Researcher: How does a helical minibinder grip a surface where greasy valines and prolines lie among charged side chains and exposed backbone? The target is a nuclear transport factor 2 family protein from Ideonella.

Target: MPSRAKAQTAALMASPDDVEGQFYEALREGDLDKVMAVWSEEDELLCVHPGGPRLVGAAAVRTGFEAVCSNGALNIHAENVRRMQTLGCAVHSVMERIEVNEDGAIRTGWVMATNVYLKTALGWRMVAHHASPASEDALPEIVEAPTVLH

Starting binder: MRRRRDDDREAARRFLERAERVFRRIEQLLDRGDIRKAIRLAGHNVYFSMILFVAFASDGGVDEEILEEMRNQLRRNYDEFLSLLRELRRRRR

Predicted complex (target, then binder):
């Protein structure tokens, strides 16, 4: 039943990385219900898809992913994740590699995404996803050679 | 100019022509009262235009004017899809 499925999903949301893994897997499956299951039910939600408007609130966010999932599977893979985390909030900067079939030819698209997670009573949940295109020729990141520990 | 630039312009034209054909098809479906198919087609149009825009934007050699045209069309595709969904929800109850 739906309530039992929510409890099982919450067990899979024990860390920001678990939530993120479920998010991208749901996108790869084109499963809108699983996509929305990783989002918070308690907070105002924010989402920006590449080239799209800023979507505010659960209904708008769901509608945006409905479009993104409309062709079923999205061949999307998270790479090169940078993480910042406090006790109750995690921010991940993610390079998303998207493979596109255009008339039999495979093109690779890159997206830089910032994903924000909050810790709730039911585990970690996504509250924001902000995605924009990244240039293929640009370095994925600029890292200053540190004098601090890794 | 470079051959890559000419190929990109042709691909952008096909992108824009496809979107125009889809909009006409959506209008035909709406005229027949088939709002569910119209919404499905509009969503599909958002999906393909988004992933093609990302692919072209990721290519470091694509003309910024071409990217702007593709971005503008993608925004229209988002707007059409959202508009149809709002209309469907208004009609249901």
């Amino acid at each position: 039943m739906p309530s039992r499925a929510k409890a099982q999903t919450a067990a899979l949301m024990a860390s920001p990385d678990d939530v993120e893994g479920q998010f991208y897997e749901a996108l790869r499956e084109g499963d809108l219900d699983k996509v929305m299951a990783v989002w918070s039910e308690e907070d105002e939600l924010l989402c920006v898809h590449p080239g799209g408007p800023r979507l505010v609130g659960a209904a708008a966010v769901r509608t945006g992913f409905e479009a993104v999932c409309s062709n079923g599977a999205l061949n999307i893979h998270a790479e090169n994740v940078r993480r910042m985390q406090t006790l109750g909030c995690a921010v991940h900067s993610v390079m998303e590699r998207i493979e596109v079939n255009e008339d039999g030819a495979i093109r690779t698209g890159w997206v830089m995404a910032t994903n924000v997670y909050l810790k709730t009573a039911l585990g970690w949940r996504m509250v924001a996803h902000h995605a924009s295109p990244a240039s293929e020729d640009a370095l994925p990141e600029i890292v200053e050679a540190p004098t601090v520990l890794h | 100019m470079r051959r890559r630039r000419d190929d990109d312009r042709e691909a952008a034209r096909r992108f824009l022509e496809r979107a125009e054909r889809v909009f006409r098809r959506i209008e035909q479906l709406l005229d027949r009262g088939d709002i569910r198919k119209a919404i499905r087609l509009a969503g599909h149009n958002v999906y393909f235009s988004m992933i093609l825009f990302v692919a072209f934007a990721s290519d470091g050699g694509v003309d910024e004017e071409i990217l702007e045209e593709m971005r503008n069309q993608l925004r229209r595709n988002y707007d059409e899809f959202l508009s149809l969904l709002r209309e469907l929800r208004r009609r249901r109850r």

Modeller: It has to cover the nonpolar patches while leaving buried polar groups with partners, here mainly using its second and third helices. All the structures and outcomes come from computation, not from experiment.

Researcher: Take Y47F. The binder's Y47, in helix 2, rests against target N71 and L74 and hydrogen-bonds to the backbone of A73.

Modeller: It ranks worse. Phenylalanine keeps that packing and adds target V68, but has no hydroxyl for A73, and binder H44 loses its backbone bond to target S70. Those losses may contribute, though the cause is uncertain.

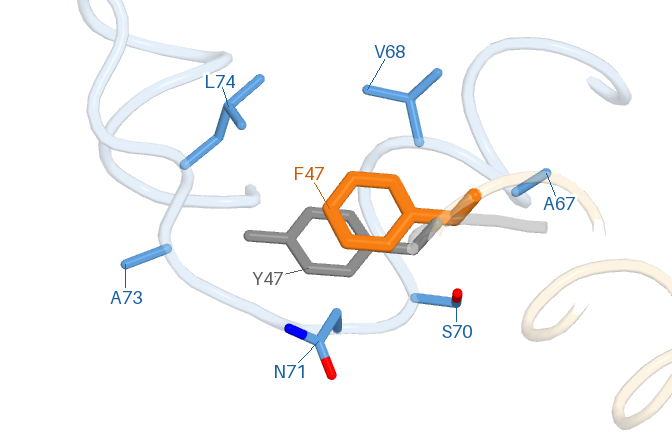
Y47F near target N71, A73 and L74, with the old side chain gray, the new one orange and target residues blue. Only one of the repeated predictions is pictured each time, with dashes for its possible hydrogen bonds; the text follows the consensus of the predictions, so the two can differ.

Researcher: What about replacing the same tyrosine with valine, Y47V?

Modeller: That is expected to reduce affinity greatly. Valine touches target V68 and N71 but misses L74 and A73. Binder H44, V46 and F48 also lose contacts, so the β-branched residue may disturb how the helix sits.

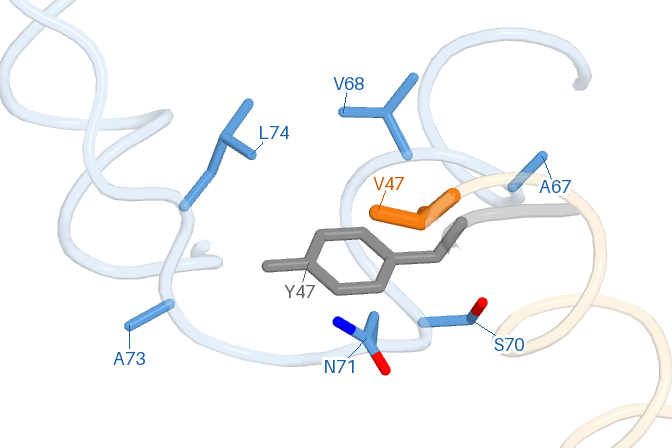
Y47V beside target V68, N71, A73 and L74.

Researcher: A57F comes with F81E. Binder A57, in helix 2, touches target P133, while F81, in helix 3, lies across target T63, E66 and A67.

Modeller: The pair ranks far worse, and the complex cannot be placed reliably. A carboxylate facing target E66 could be repelled, but this trial cannot separate the mutations.

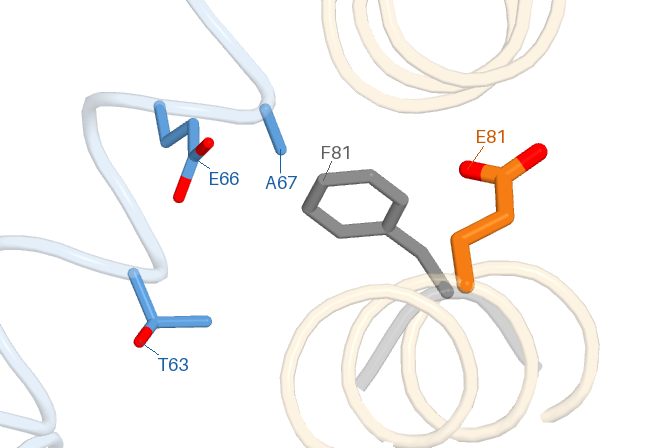
The F81E site with target T63, E66 and A67.

Researcher: And I51Y with F81T? Binder I51, in helix 2, meets target V100, and F81 has the same helical patch.

Modeller: This is expected to be a weaker binder. Tyrosine extends to target L74 and I98, whereas threonine retains only A67. Lost coverage is a plausible cause, though either mutation could be responsible.

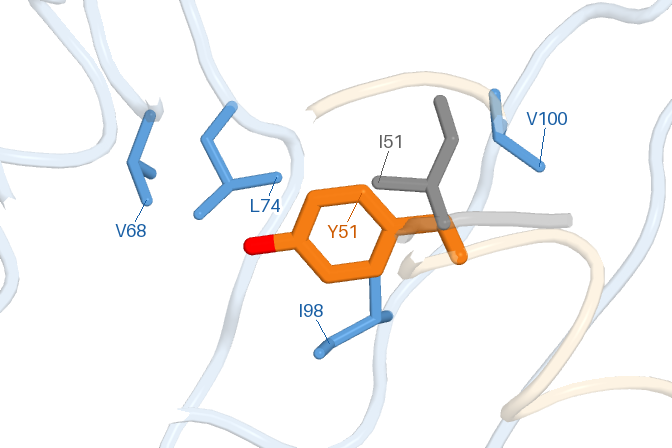
I51Y among target V68, L74, I98 and V100.

Researcher: How does A57Y fare alone, replacing the methyl group against target P133?

Modeller: It ranks better and becomes the parent, the design that further mutations build on. Tyrosine spans target P133, A134 and S135. Aromatic rings sit well against proline, and the wider coverage probably helps.

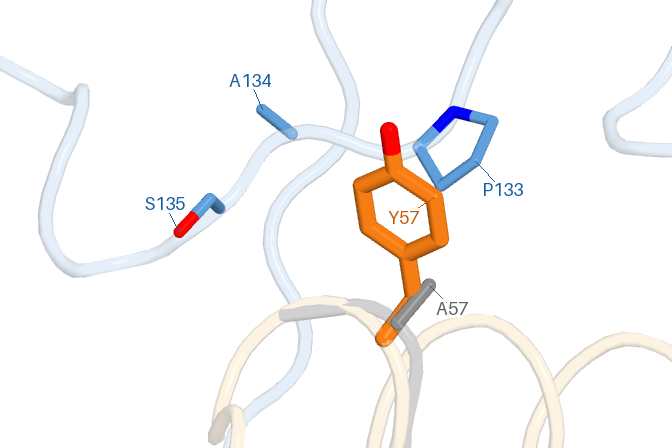
A57Y alongside target P133, A134 and S135.

Researcher: In binder helix 1, R18 forms a salt bridge with target D103. What does R18K do?

Modeller: Expected affinity is about unchanged, so the parent stays. Lysine makes no lasting contact, which suggests the bridge is worth little, as is common where water competes for charges.

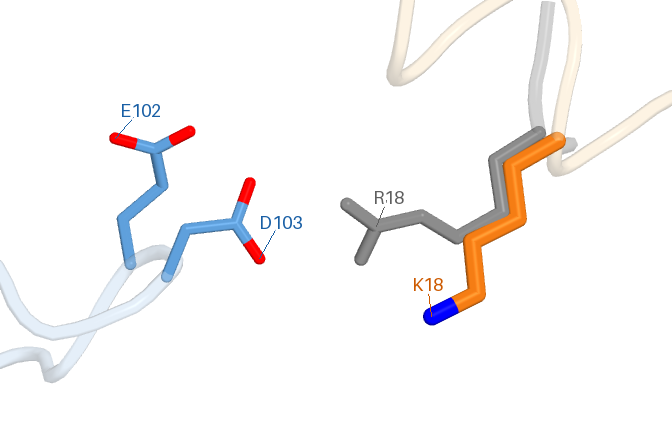
R18K near target E102 and D103.

Researcher: Binder L74, in helix 3, leans on target G51. What about L74Q?

Modeller: The mutation is expected to reduce affinity. Glutamine still touches G51, and neighbours gain contacts with that loop, but binder Y78 loses its bond to the backbone of target P50. The amide may be a poor fit there.

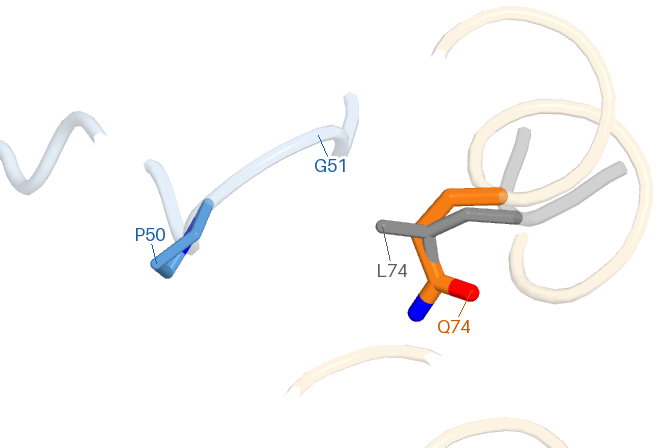
L74Q beside target P50 and G51.

Researcher: Further along helix 3, binder L85 touches target T63. How does L85Y compare?

Modeller: It is expected to enhance affinity and is carried forward. Tyrosine packs against target T63 and E66 and hydrogen-bonds to E66. Giving that carboxylate a donor probably outweighs the loss of binder D8's salt bridge to target R107 and H44's backbone bond to target S70.

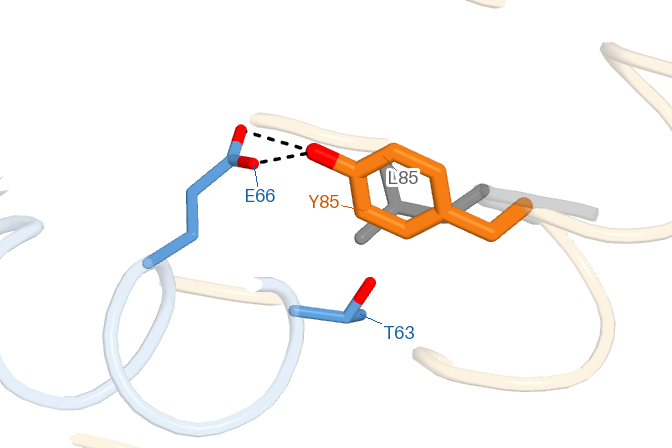
L85Y with target T63 and E66.

Researcher: Then F81R, which puts a positive charge in place of the ring over target T63, E66 and A67?

Modeller: Far worse in the ranking. Arginine meets target P53 instead of pairing with E66, and binder L82 and Y85 lose packing against the target helix. Together with the glutamate and threonine trials, this suggests the patch needs a broad nonpolar face.

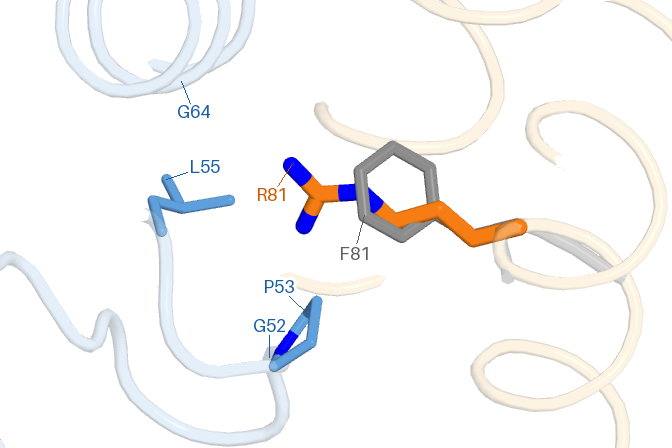
F81R, with the old binder laid onto the new pose, near target G52, P53, L55 and G64.

Researcher: Y47G removes a whole side chain. In this parent, the tyrosine contacts target V68, N71 and L74.

Modeller: It ranks about level and is not adopted. Glycine only grazes target A67 and N71, while binder R14 gains salt bridges to target E102 and D103. Those might compensate, but the contacts don't really explain why glycine is tolerated when phenylalanine and valine, in the earlier parent, are not.

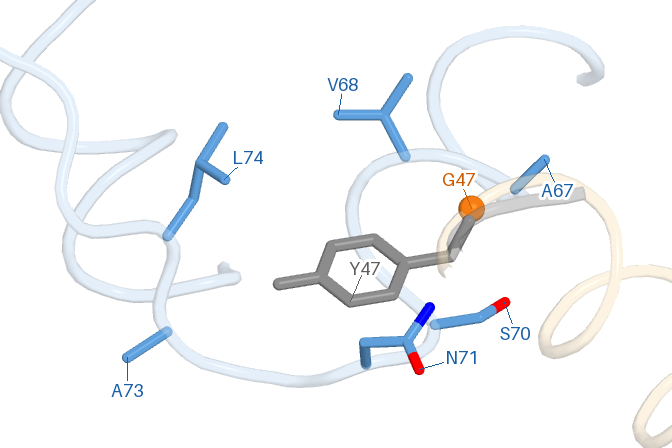
Y47G opposite target A67, V68, N71 and L74.

Researcher: Consider H44K with Y85H. Binder H44, in helix 2, now just brushes target S70 and N71, and Y85 touches target T63 and bonds to E66.

Modeller: Together they are expected to make a stronger binder, which becomes the parent. K44 packs against target S70 and hydrogen-bonds to it, including to its backbone. H85 keeps the T63 contact and the E66 bond. Firmer anchoring at S70 is plausible, but neither mutation can take the credit alone.

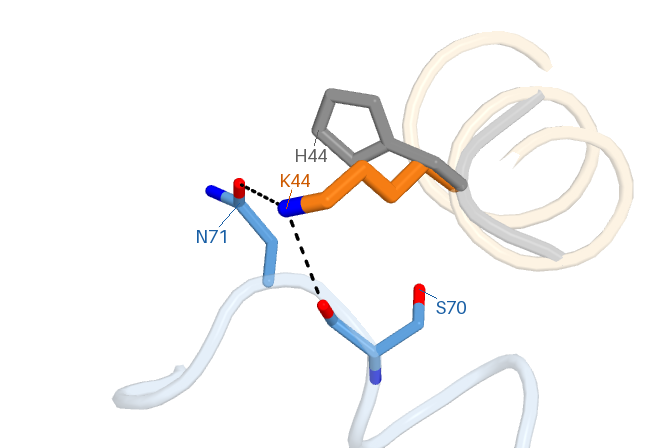
H44K beside target S70 and N71.

Researcher: What of D59E? This helix 2 aspartate of the binder hardly reaches target E136.

Modeller: Expected affinity holds steady, and the parent stands. The longer glutamate forms a salt bridge with target R107, but the cost of shedding water may cancel the attraction.

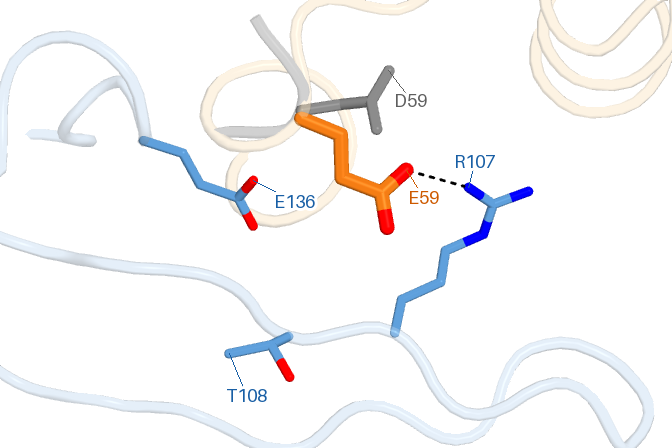
D59E near target R107, T108 and E136.

Researcher: Binder F48, also in helix 2, rests on target N71. What happens with F48L?

Modeller: The ranking hardly moves, and it is not kept. Leucine has no persistent contact, and binder K44 loses its bond to the backbone of target S70. The ring seems to contribute little.

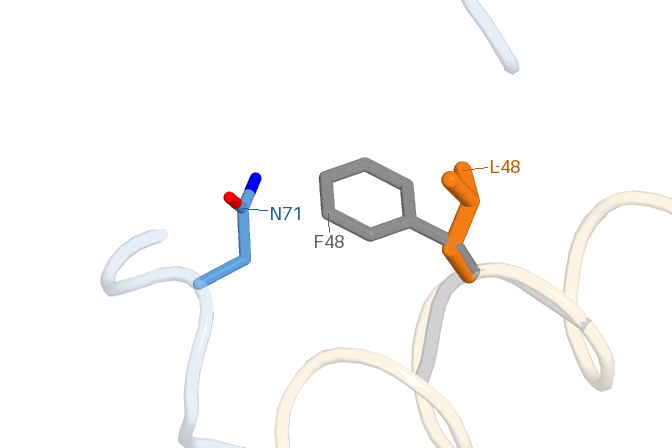
F48L opposite target N71.

Researcher: Y57W enlarges the binder's ring over target P133, A134 and S135.

Modeller: It ranks about the same, so tyrosine remains. Tryptophan covers P133 and A134 but not S135. Either ring apparently provides enough surface.

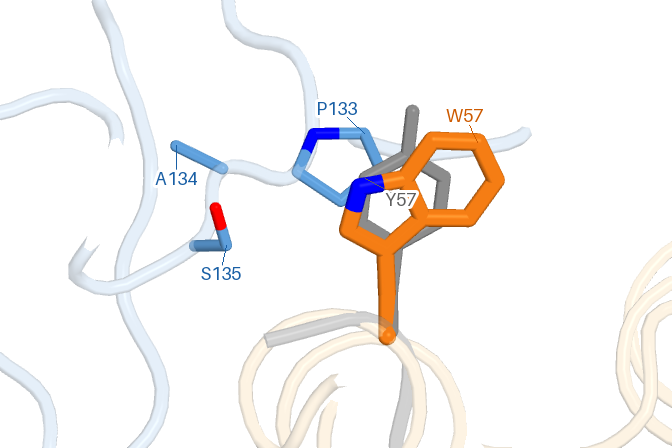
Y57W with target P133, A134 and S135.

Researcher: How about Y47W with L74R? Binder Y47 touches target V68, N71 and L74, and the binder's own L74 touches target G51.

Modeller: No appreciable change in affinity is expected, and the parent is retained. Tryptophan keeps the packing and bonds to the backbone of target V68. Arginine lies along target G51 and G52 and bonds to the backbone of P50. Contacts lost by binder K44, F48 and Y78 may offset these gains.

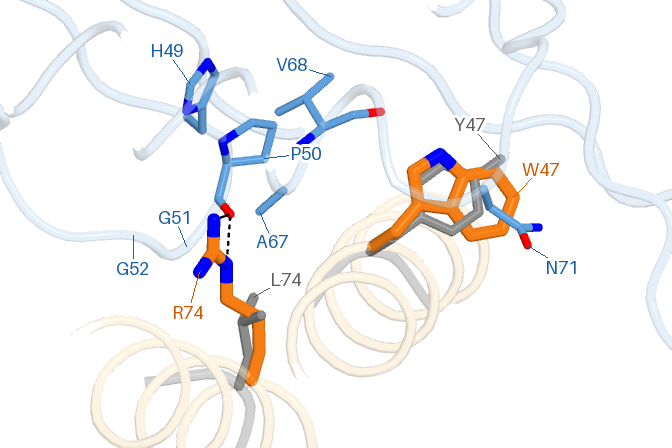
Y47W and L74R near target P50, G51, G52, V68 and N71.

Researcher: Binder R89, late in helix 3, only skims target T63. And R89Q?

Modeller: It ranks alongside the parent without replacing it. Glutamine makes no regular contact, so this position is probably peripheral.

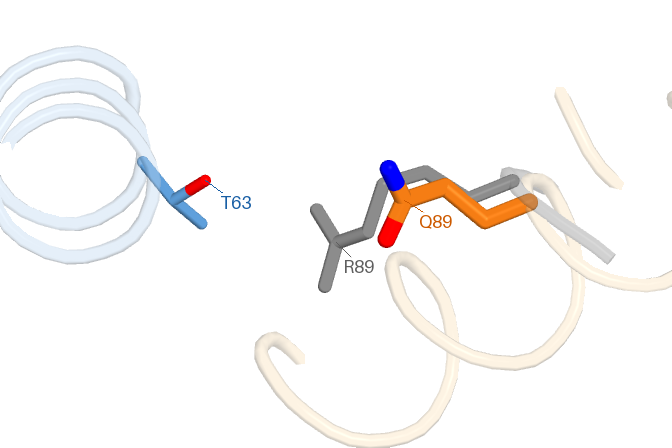
R89Q near target T63.

Researcher: F48N is paired with S58L. Binder F48 touches target N71. S58, in helix 2, packs against target G109 and W110, bonds to the backbones of W110 and A134, and shares a backbone-to-backbone bond with E136.

Modeller: The pair is expected to be a weaker binder. Asparagine leaves N71, and leucine packs against target G109, W110, S135 and E136 with none of serine's bonds. Since F48L gives up N71 harmlessly, I suspect the unpartnered backbone groups around leucine, though S58L is not isolated.

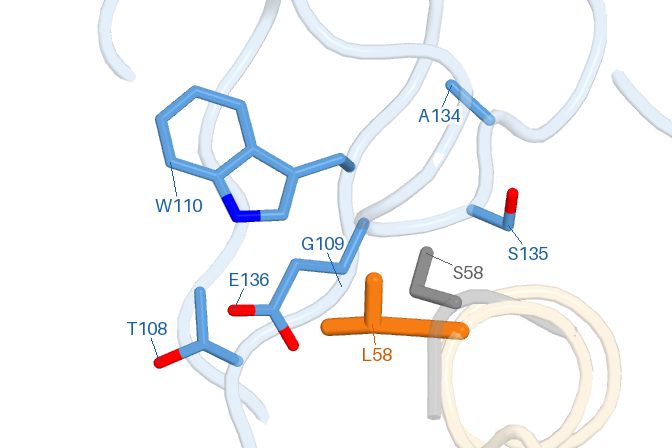
S58L among target G109, W110, A134, S135 and E136.

Researcher: What about R18H in binder helix 1, where the arginine now has no consistent target partner?

Modeller: Expected affinity stays much the same, and the parent is unchanged. Histidine finds no partner either, as fits a position that seems to matter little.

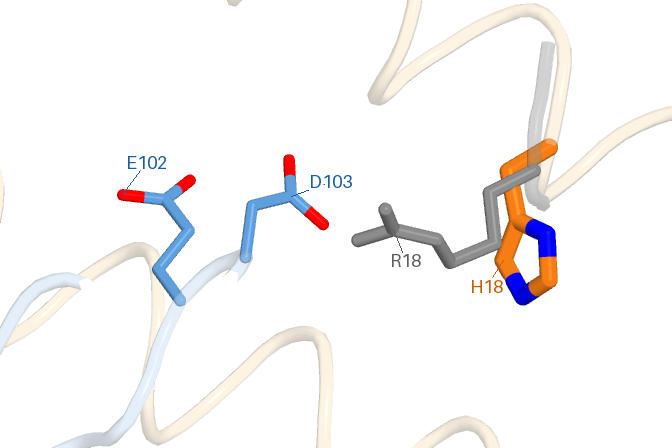
R18H near target E102 and D103.

Researcher: Which design is best overall?

Modeller: The one carrying H44K, A57Y and L85H, the last reached through tyrosine. It ranks far better than the start, with a confidently predicted interface.

Final binder: MRRRRDDDREAARRFLERAERVFRRIEQLLDRGDIRKAIRLAGKNVYFSMILFVAFYSDGGVDEEILEEMRNQLRRNYDEFLSLHRELRRRRR

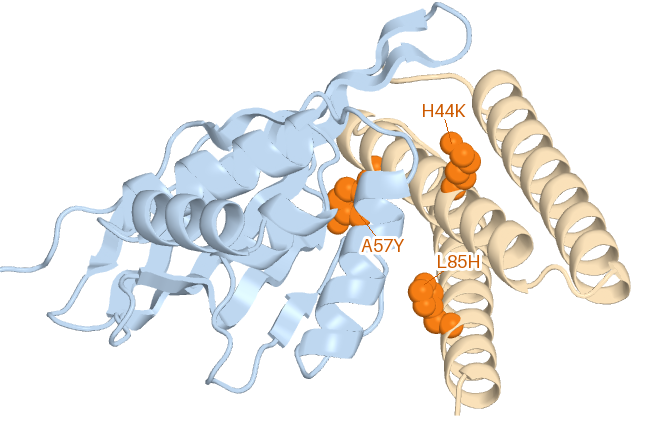
The whole final complex, with the target pale blue, the binder pale orange and the side chains that differ from the start as orange spheres.

Researcher: So what does this target want from a binder?

Modeller: The predictions favor phenylalanine at binder position 81 over target T63, E66 and A67, and tyrosine or tryptophan at 57 against target P133. They favor a ring at 85 that can hydrogen-bond to target E66, and probably a small serine at 58 to satisfy the target's backbone. Lysine at 44 engages target S70, though its support comes from a paired mutation. Binder M50, I51 and V54 supply nonpolar packing against target P50, V68, V100 and V111, but their individual worth is untested.

They argue against charged or small polar residues at binder 81, glutamine at 74 and probably leucine at 58. Tyrosine is a reasonable choice at 47, where phenylalanine and valine rank worse, although no simple size rule applies. Salt bridges from binder 18 or 59 offer little expected gain.